# Mutating a helical minibinder against a bacterial hemerythrin

This site posed a mixed chemical problem: a largely helical surface where greasy side chains lie beside charged and polar ones. A binder had to cover the former without burying the latter unpartnered. The target was a hemerythrin from Gammaproteobacteria. Every structure and binding outcome here came from computation, and nothing was measured.

Target sequence: MSALTWPLPPGTNAEEAQMAQNAPTPREPHPPRLLRHEDLPRVALAEMNAVHEDEIDMLNELLVLLPQTGTYAEARHALDHRLQALLEHLRTHFSSEEELMRRYGFPVYPIHKGEHDRVRAELEQIIADWQTDGDLSALRHYLYEVFPAWMFQHIASMDRVTALFLAEATQSRG

Starting binder: DEDEDEEDEDDAERELREQFKKALRLFDRDEIRRMLEEEKEILENSGENRPPPKRIIEFLEKLLEILEEDEEDDD

Computed backbone of the complex, before any changes:
């Protein structure tokens, strides 16, 4: 029973939760538009397309919660949970693609992995800054603009080329 | 029987090399060059407001370099 040391540090989530509960006015000047599966670039591997659809669904859940977070404590808890789920999804997705690229000798694996490493670290930092500073504006900007733009461009370029290679490589082996 | 052993290893290595070359030939080099030119135009036109991913350009340039080296080794 050593949980007492961690749950009680001063300046923790209790103060943030109280501020969120005391916020009187929701901030809704521009509701987010949800992302559509039909707008996703498609690649040659069905399993990658399915993972990309899952990413859209996870991001859309966040886009629904972000306008509510400054107002309701329940929305804050749900937001934090879904942010961690998105990060774990990316970790798993990136690792799976990187394993396939290594297994089949994809020629530009180091550059593709480097982009995965950059974005994973970026999302980790955005989540850490949100948890430390509570800057909802920065978090919204990243999730509304930066991450979706990267995701679509990455899928249309690096993933498209990689999936074509992997589809042929797995098909030739058997 | 050394020829038999070497022939077996050469056949396996040849098959693996041919499978690798087949995968590389999936890439239409003209299409990759067009993608690269599009990314370079985006970079040139974007300014600082919407930087294109520099790593996509690096990725495509390295891929083209590898594809061209493999083509030269196909004597």

In the starting model, the binder's third helix set F59 against target F106, V108, I111, H112, M158 and V161. Binder A23, L26 and F27 covered the area around target L164 and F165, while binder E31 and R55 formed salt bridges with target R160 and E115, respectively.

## Round 1: K22R

In silico, the K22R variant's affinity was on par with the starting design. K22, in the binder's first helix, had no consistent contact, and arginine only grazed target E168 and S172. Keeping the charge and adding a little reach apparently offered little, so the starting design remained the current lead.

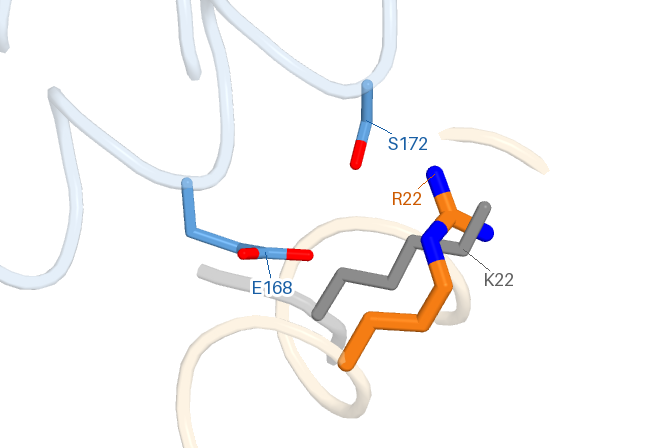
K22R near target E168 and S172, with the old side chain gray, the new one orange and target residues blue. The close-ups each come from a single predicted structure, whose polar contacts are dashed; the text goes by what most predictions agree on, which may be fewer bonds.

## Round 2: Q19R

The Q19R substitution was predicted to be neutral for affinity. Glutamine at this first-helix position had no lasting contact, and arginine merely brushed target Y104, E168, A169 and R173. It was not kept.

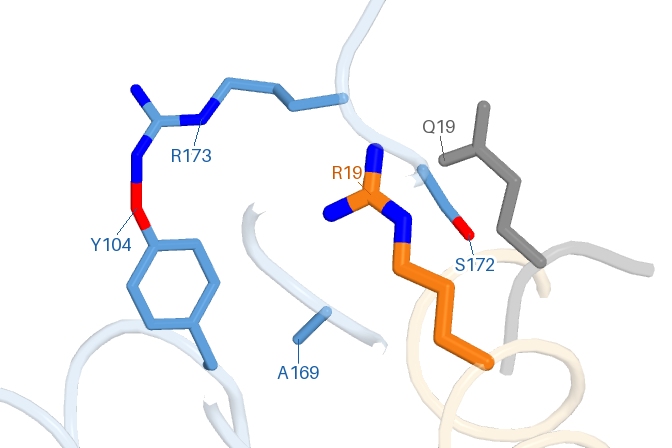
Q19R with target Y104, A169, S172 and R173.

## Round 3: P51E

Given P51E, the binder was expected to bind the target better. Proline, early in the third helix, had made no stable contact, whereas glutamate lay against target R118. An acid plausibly suited that positive neighbor, although no salt bridge was seen. Binder P52 also gained contact with target R118 and W150, while binder L26 lost target L164. This variant became the current lead.

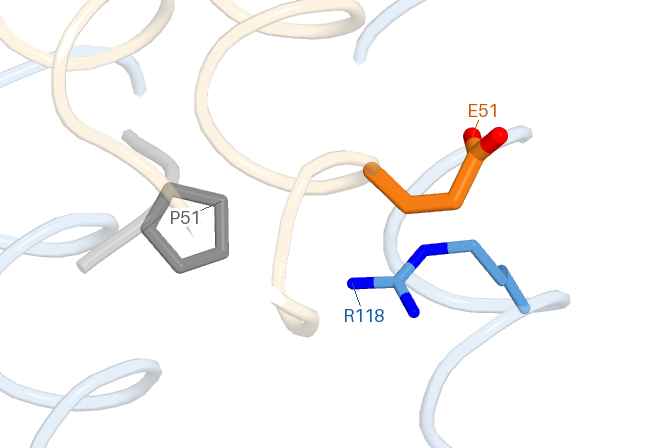
P51E beside target R118.

## Round 4: M35Q and F59W

With M35Q and F59W engineered in, the target was predicted to find the binder a far looser partner. M35, in the second helix, had rested on target S157, and F59 had occupied the hydrophobic patch around target V108 and M158. The variant could not be placed reliably, so its contacts were unknown. Tryptophan may have been too bulky, or glutamine too polar, but the two effects could not be separated. Both were dropped.

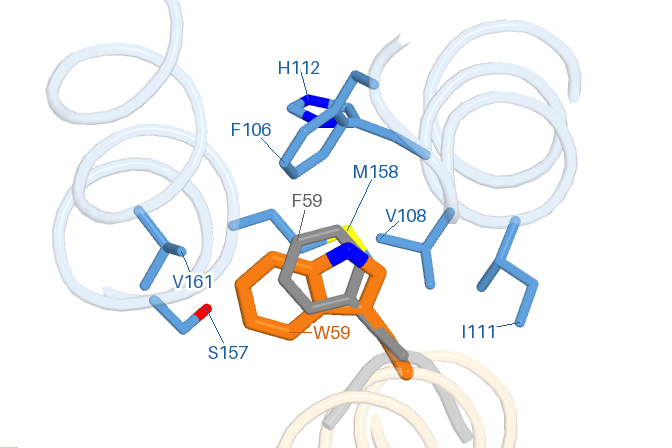
F59W with target F106, V108, I111, H112, S157, M158 and V161.

## Round 5: P52Q

For the P52Q variant, computed binding was stronger than that of the current lead. Proline had leaned on target R118 and W150. Glutamine hydrogen-bonded to the W150 backbone and lay against W150 and Q153, although binder I56 lost its Q153 contact. Proline cannot donate a hydrogen bond, so the new amide was a likely source of the gain. P52Q was carried forward with P51E.

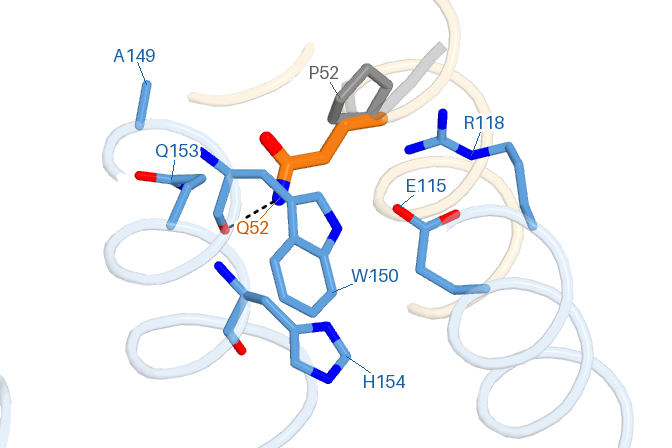
P52Q among target E115, R118, A149, W150, Q153 and H154.

## Round 6: F59A

In silico, F59A left affinity about level with the current lead. Of the broad patch that phenylalanine had covered, alanine reached only target I111, and binder K62 and L63 lost their contacts too. Meanwhile, binder F27 gained target F165, and binder Q52 gained contact with target E115 and a further hydrogen bond to W150. These may have compensated, but the contacts did not fully explain such tolerance. F59 stayed.

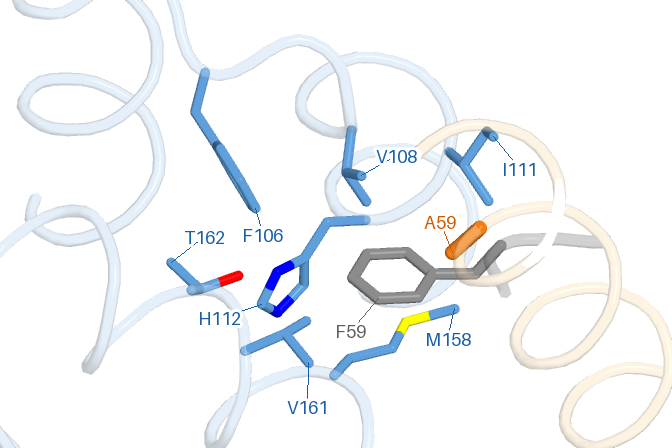
F59A facing target F106, V108, I111, H112, M158, V161 and T162.

## Round 7: F20I and L26Q

Together, the F20I and L26Q substitutions enhanced predicted affinity. Both sat in the first helix. Isoleucine kept phenylalanine's contact with target F165 and added G105. Glutamine lay against target L164 and E168, as leucine had, but also hydrogen-bonded to the L164 backbone. Binder L24 and F27 gained target F165, and binder M35 gained target V161.

A snugger hydrophobic fit, the new hydrogen bond or both could have been responsible, since neither mutation was tried alone. Both joined the current lead.

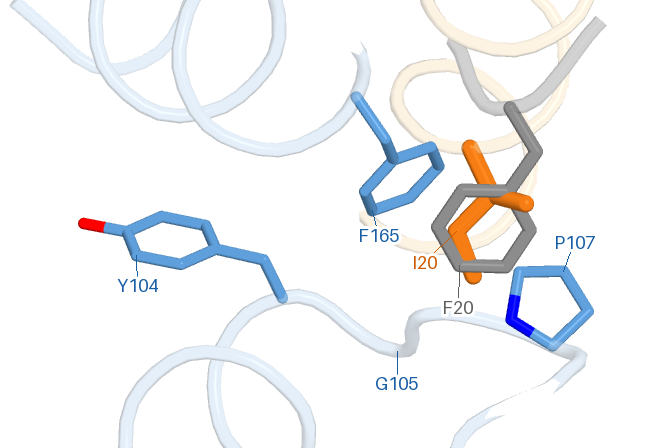
F20I with target Y104, G105, P107 and F165.

## Round 8: I66L

Given I66L, the binder was expected to bind no differently. Both isomers touched target P107 from the third helix, suggesting that branching mattered little there. Binder M35 lost target V161, and the mutation was not kept.

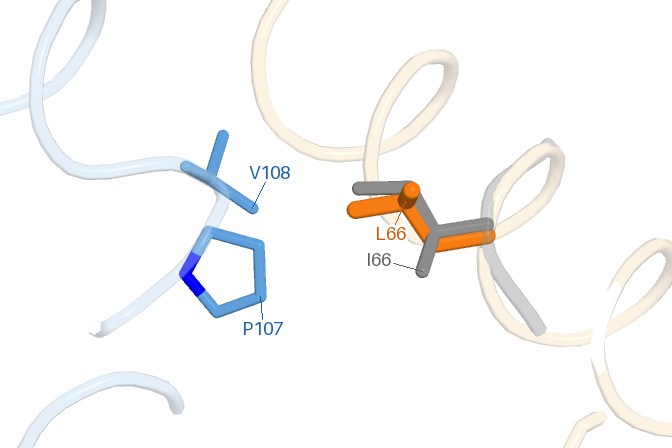
I66L next to target P107 and V108.

## Round 9: K22R

With K22R engineered into the current lead, the target was predicted to find it an essentially unchanged partner. Lysine now skimmed target E168, and arginine skimmed E168 and S172, while binder M35 lost target V161. Neither basic residue formed a salt bridge, and K22 stayed.

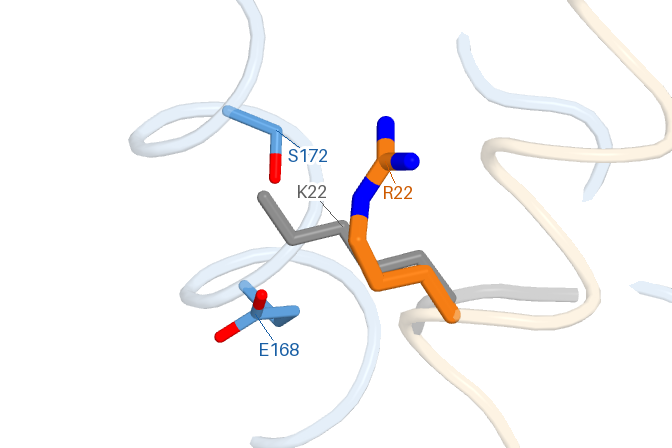
K22R alongside target E168 and S172.

## Round 10: K22R and D75Q

For the variant carrying K22R and D75Q, modelled binding matched the current lead. Arginine, like lysine, only just reached target E168. Position 75, at the binder's C-terminus, stayed clear of the interface as either residue, which probably made its charge unimportant. Neither mutation was kept.

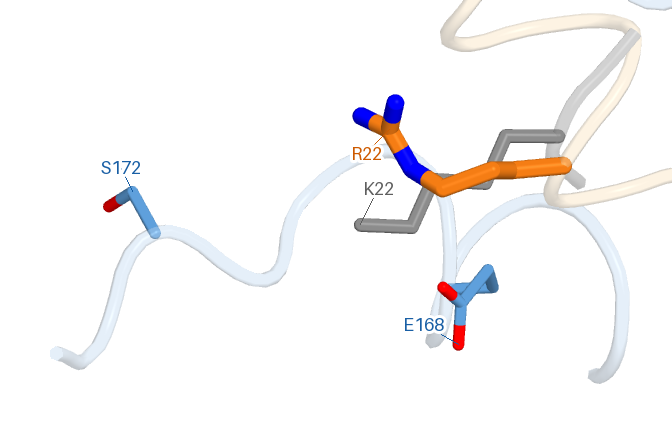
K22R with target E168 and S172.

## Round 11: K22R and Q52K

In silico, the affinity of the K22R and Q52K variant declined relative to the current lead. Arginine added only a faint touch on target Q171. Lysine lost glutamine's hydrogen bond to the target W150 backbone and scarcely reached W150 or Q153. Binder Q26 also lost its hold on target L164, and binder M35 lost target R160. New contacts from binder Q19 to target A169 and binder I56 to target Q153 evidently did not compensate.

Because K22R alone had been neutral, Q52K was the likelier cause, perhaps also through placing positive charge near target R118. The pair was discarded.

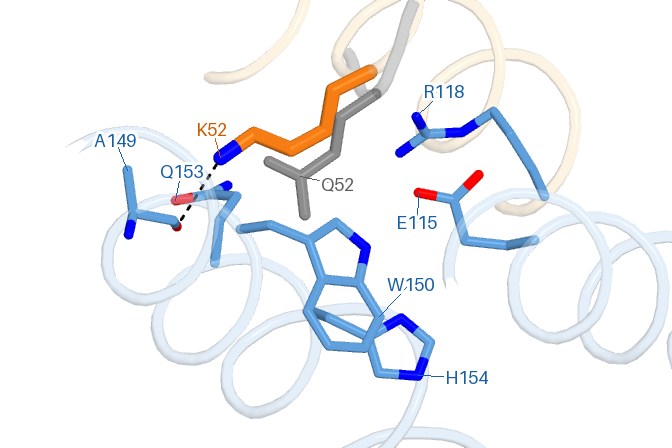
Q52K among target E115, R118, A149, W150, Q153 and H154.

## Round 12: E15A and L64I

The E15A and L64I substitutions were neutral for computed affinity. Neither position, in the first and third helices respectively, held a target contact before or after, which fitted the result. The current lead stood.

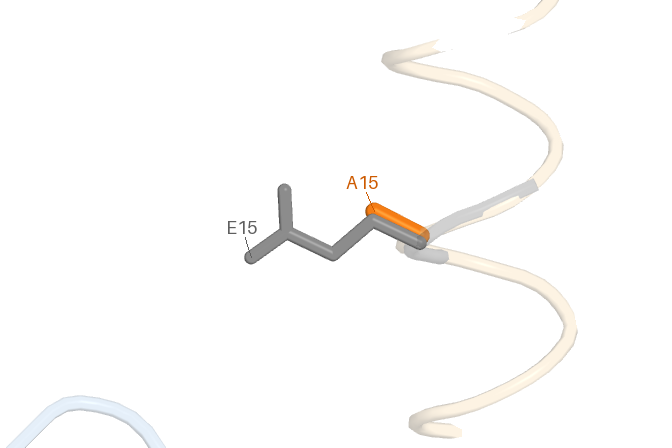
E15A, with no target residue close enough to draw.

## Round 13: E51D and L63K

Given E51D and L63K, the binder was expected to bind far worse. E51 had met target R118, and L63 had rested on target V108. No trustworthy complex emerged for the variant. Aspartate may have been too short, or lysine may have forced a charge against hydrophobic surface, but neither was tested separately. Both were dropped.

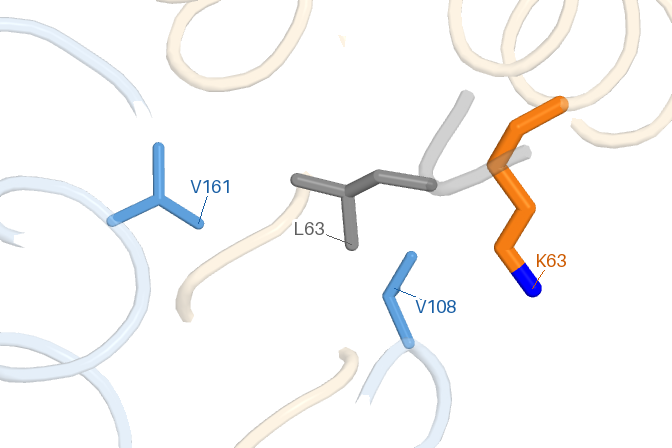
L63K near target V108 and V161, with the variant laid onto the earlier design's pose.

## Round 14: K62V

With K62V engineered in, the target was predicted to find the binder neither tighter nor looser. Lysine and valine both contacted target V108 and I111 from the third helix, so lysine's hydrocarbon stem had probably been enough. Binder M35 lost target R160, and K62 was retained.

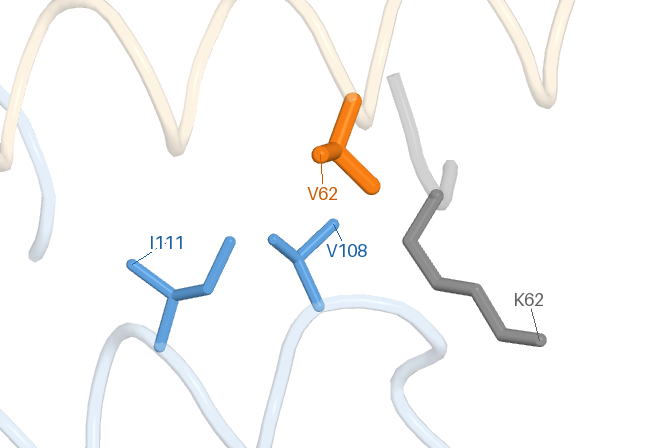
K62V against target V108 and I111.

## Round 15: K22R and L60Y

For the variant with K22R and L60Y, predicted binding was on par with the current lead. Arginine again grazed target E168 and S172. In the third helix, leucine had brushed target V161, whereas tyrosine settled against S157. Binder Q19 gained target A169, but binder M35 lost target R160 and V161, and binder R55 lost its salt bridge to target E115. Gains and losses may have cancelled, and neither mutation was kept.

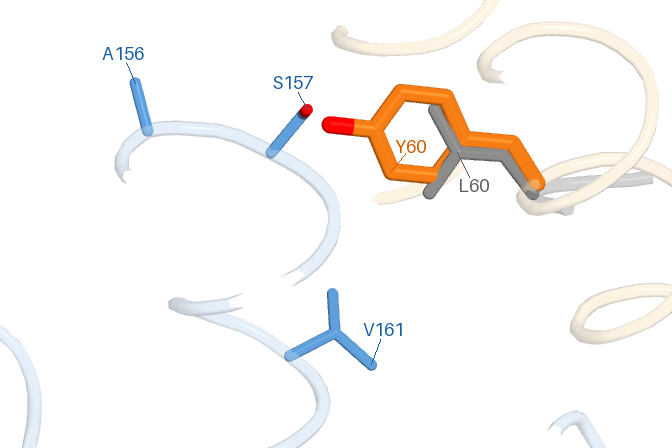
L60Y with target A156, S157 and V161.

## What this target wants from a binder

The best design came from round 7 and carried F20I, L26Q, P51E and P52Q. Its predicted binding was far better than the starting design's, with a confidently modelled interface.

Final binder: DEDEDEEDEDDAERELREQIKKALRQFDRDEIRRMLEEEKEILENSGENREQPKRIIEFLEKLLEILEEDEEDDD

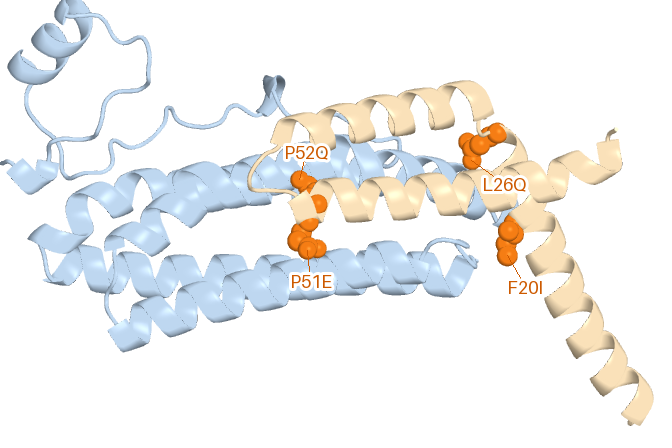
The final complex, with the target pale blue, the binder pale orange and the mutated side chains as orange spheres.

The predictions favored hydrophobic coverage edged with polar anchors. Binder I20, A23, L24 and F27 gathered around target F165, M35 and I56 met the S157 region, and F59, K62, L63 and I66 covered the stretch from target F106 to H112. Position 59 tolerated alanine despite phenylalanine's extensive contacts.

At the edges, the models favored glutamate at binder 51 beside target R118 and glutamine at binder 52 bonding to the target W150 backbone. Binder Q26, introduced with I20, made a similar bond to target L164. The binder's E31 and R55 kept their salt bridges, and its E39 hydrogen-bonded to target Q153.

The predictions argued against lysine at binder 52, M35Q with F59W, and E51D with L63K. They offered no reward for arginine at 19 or 22, or for the mutations tried away from the interface.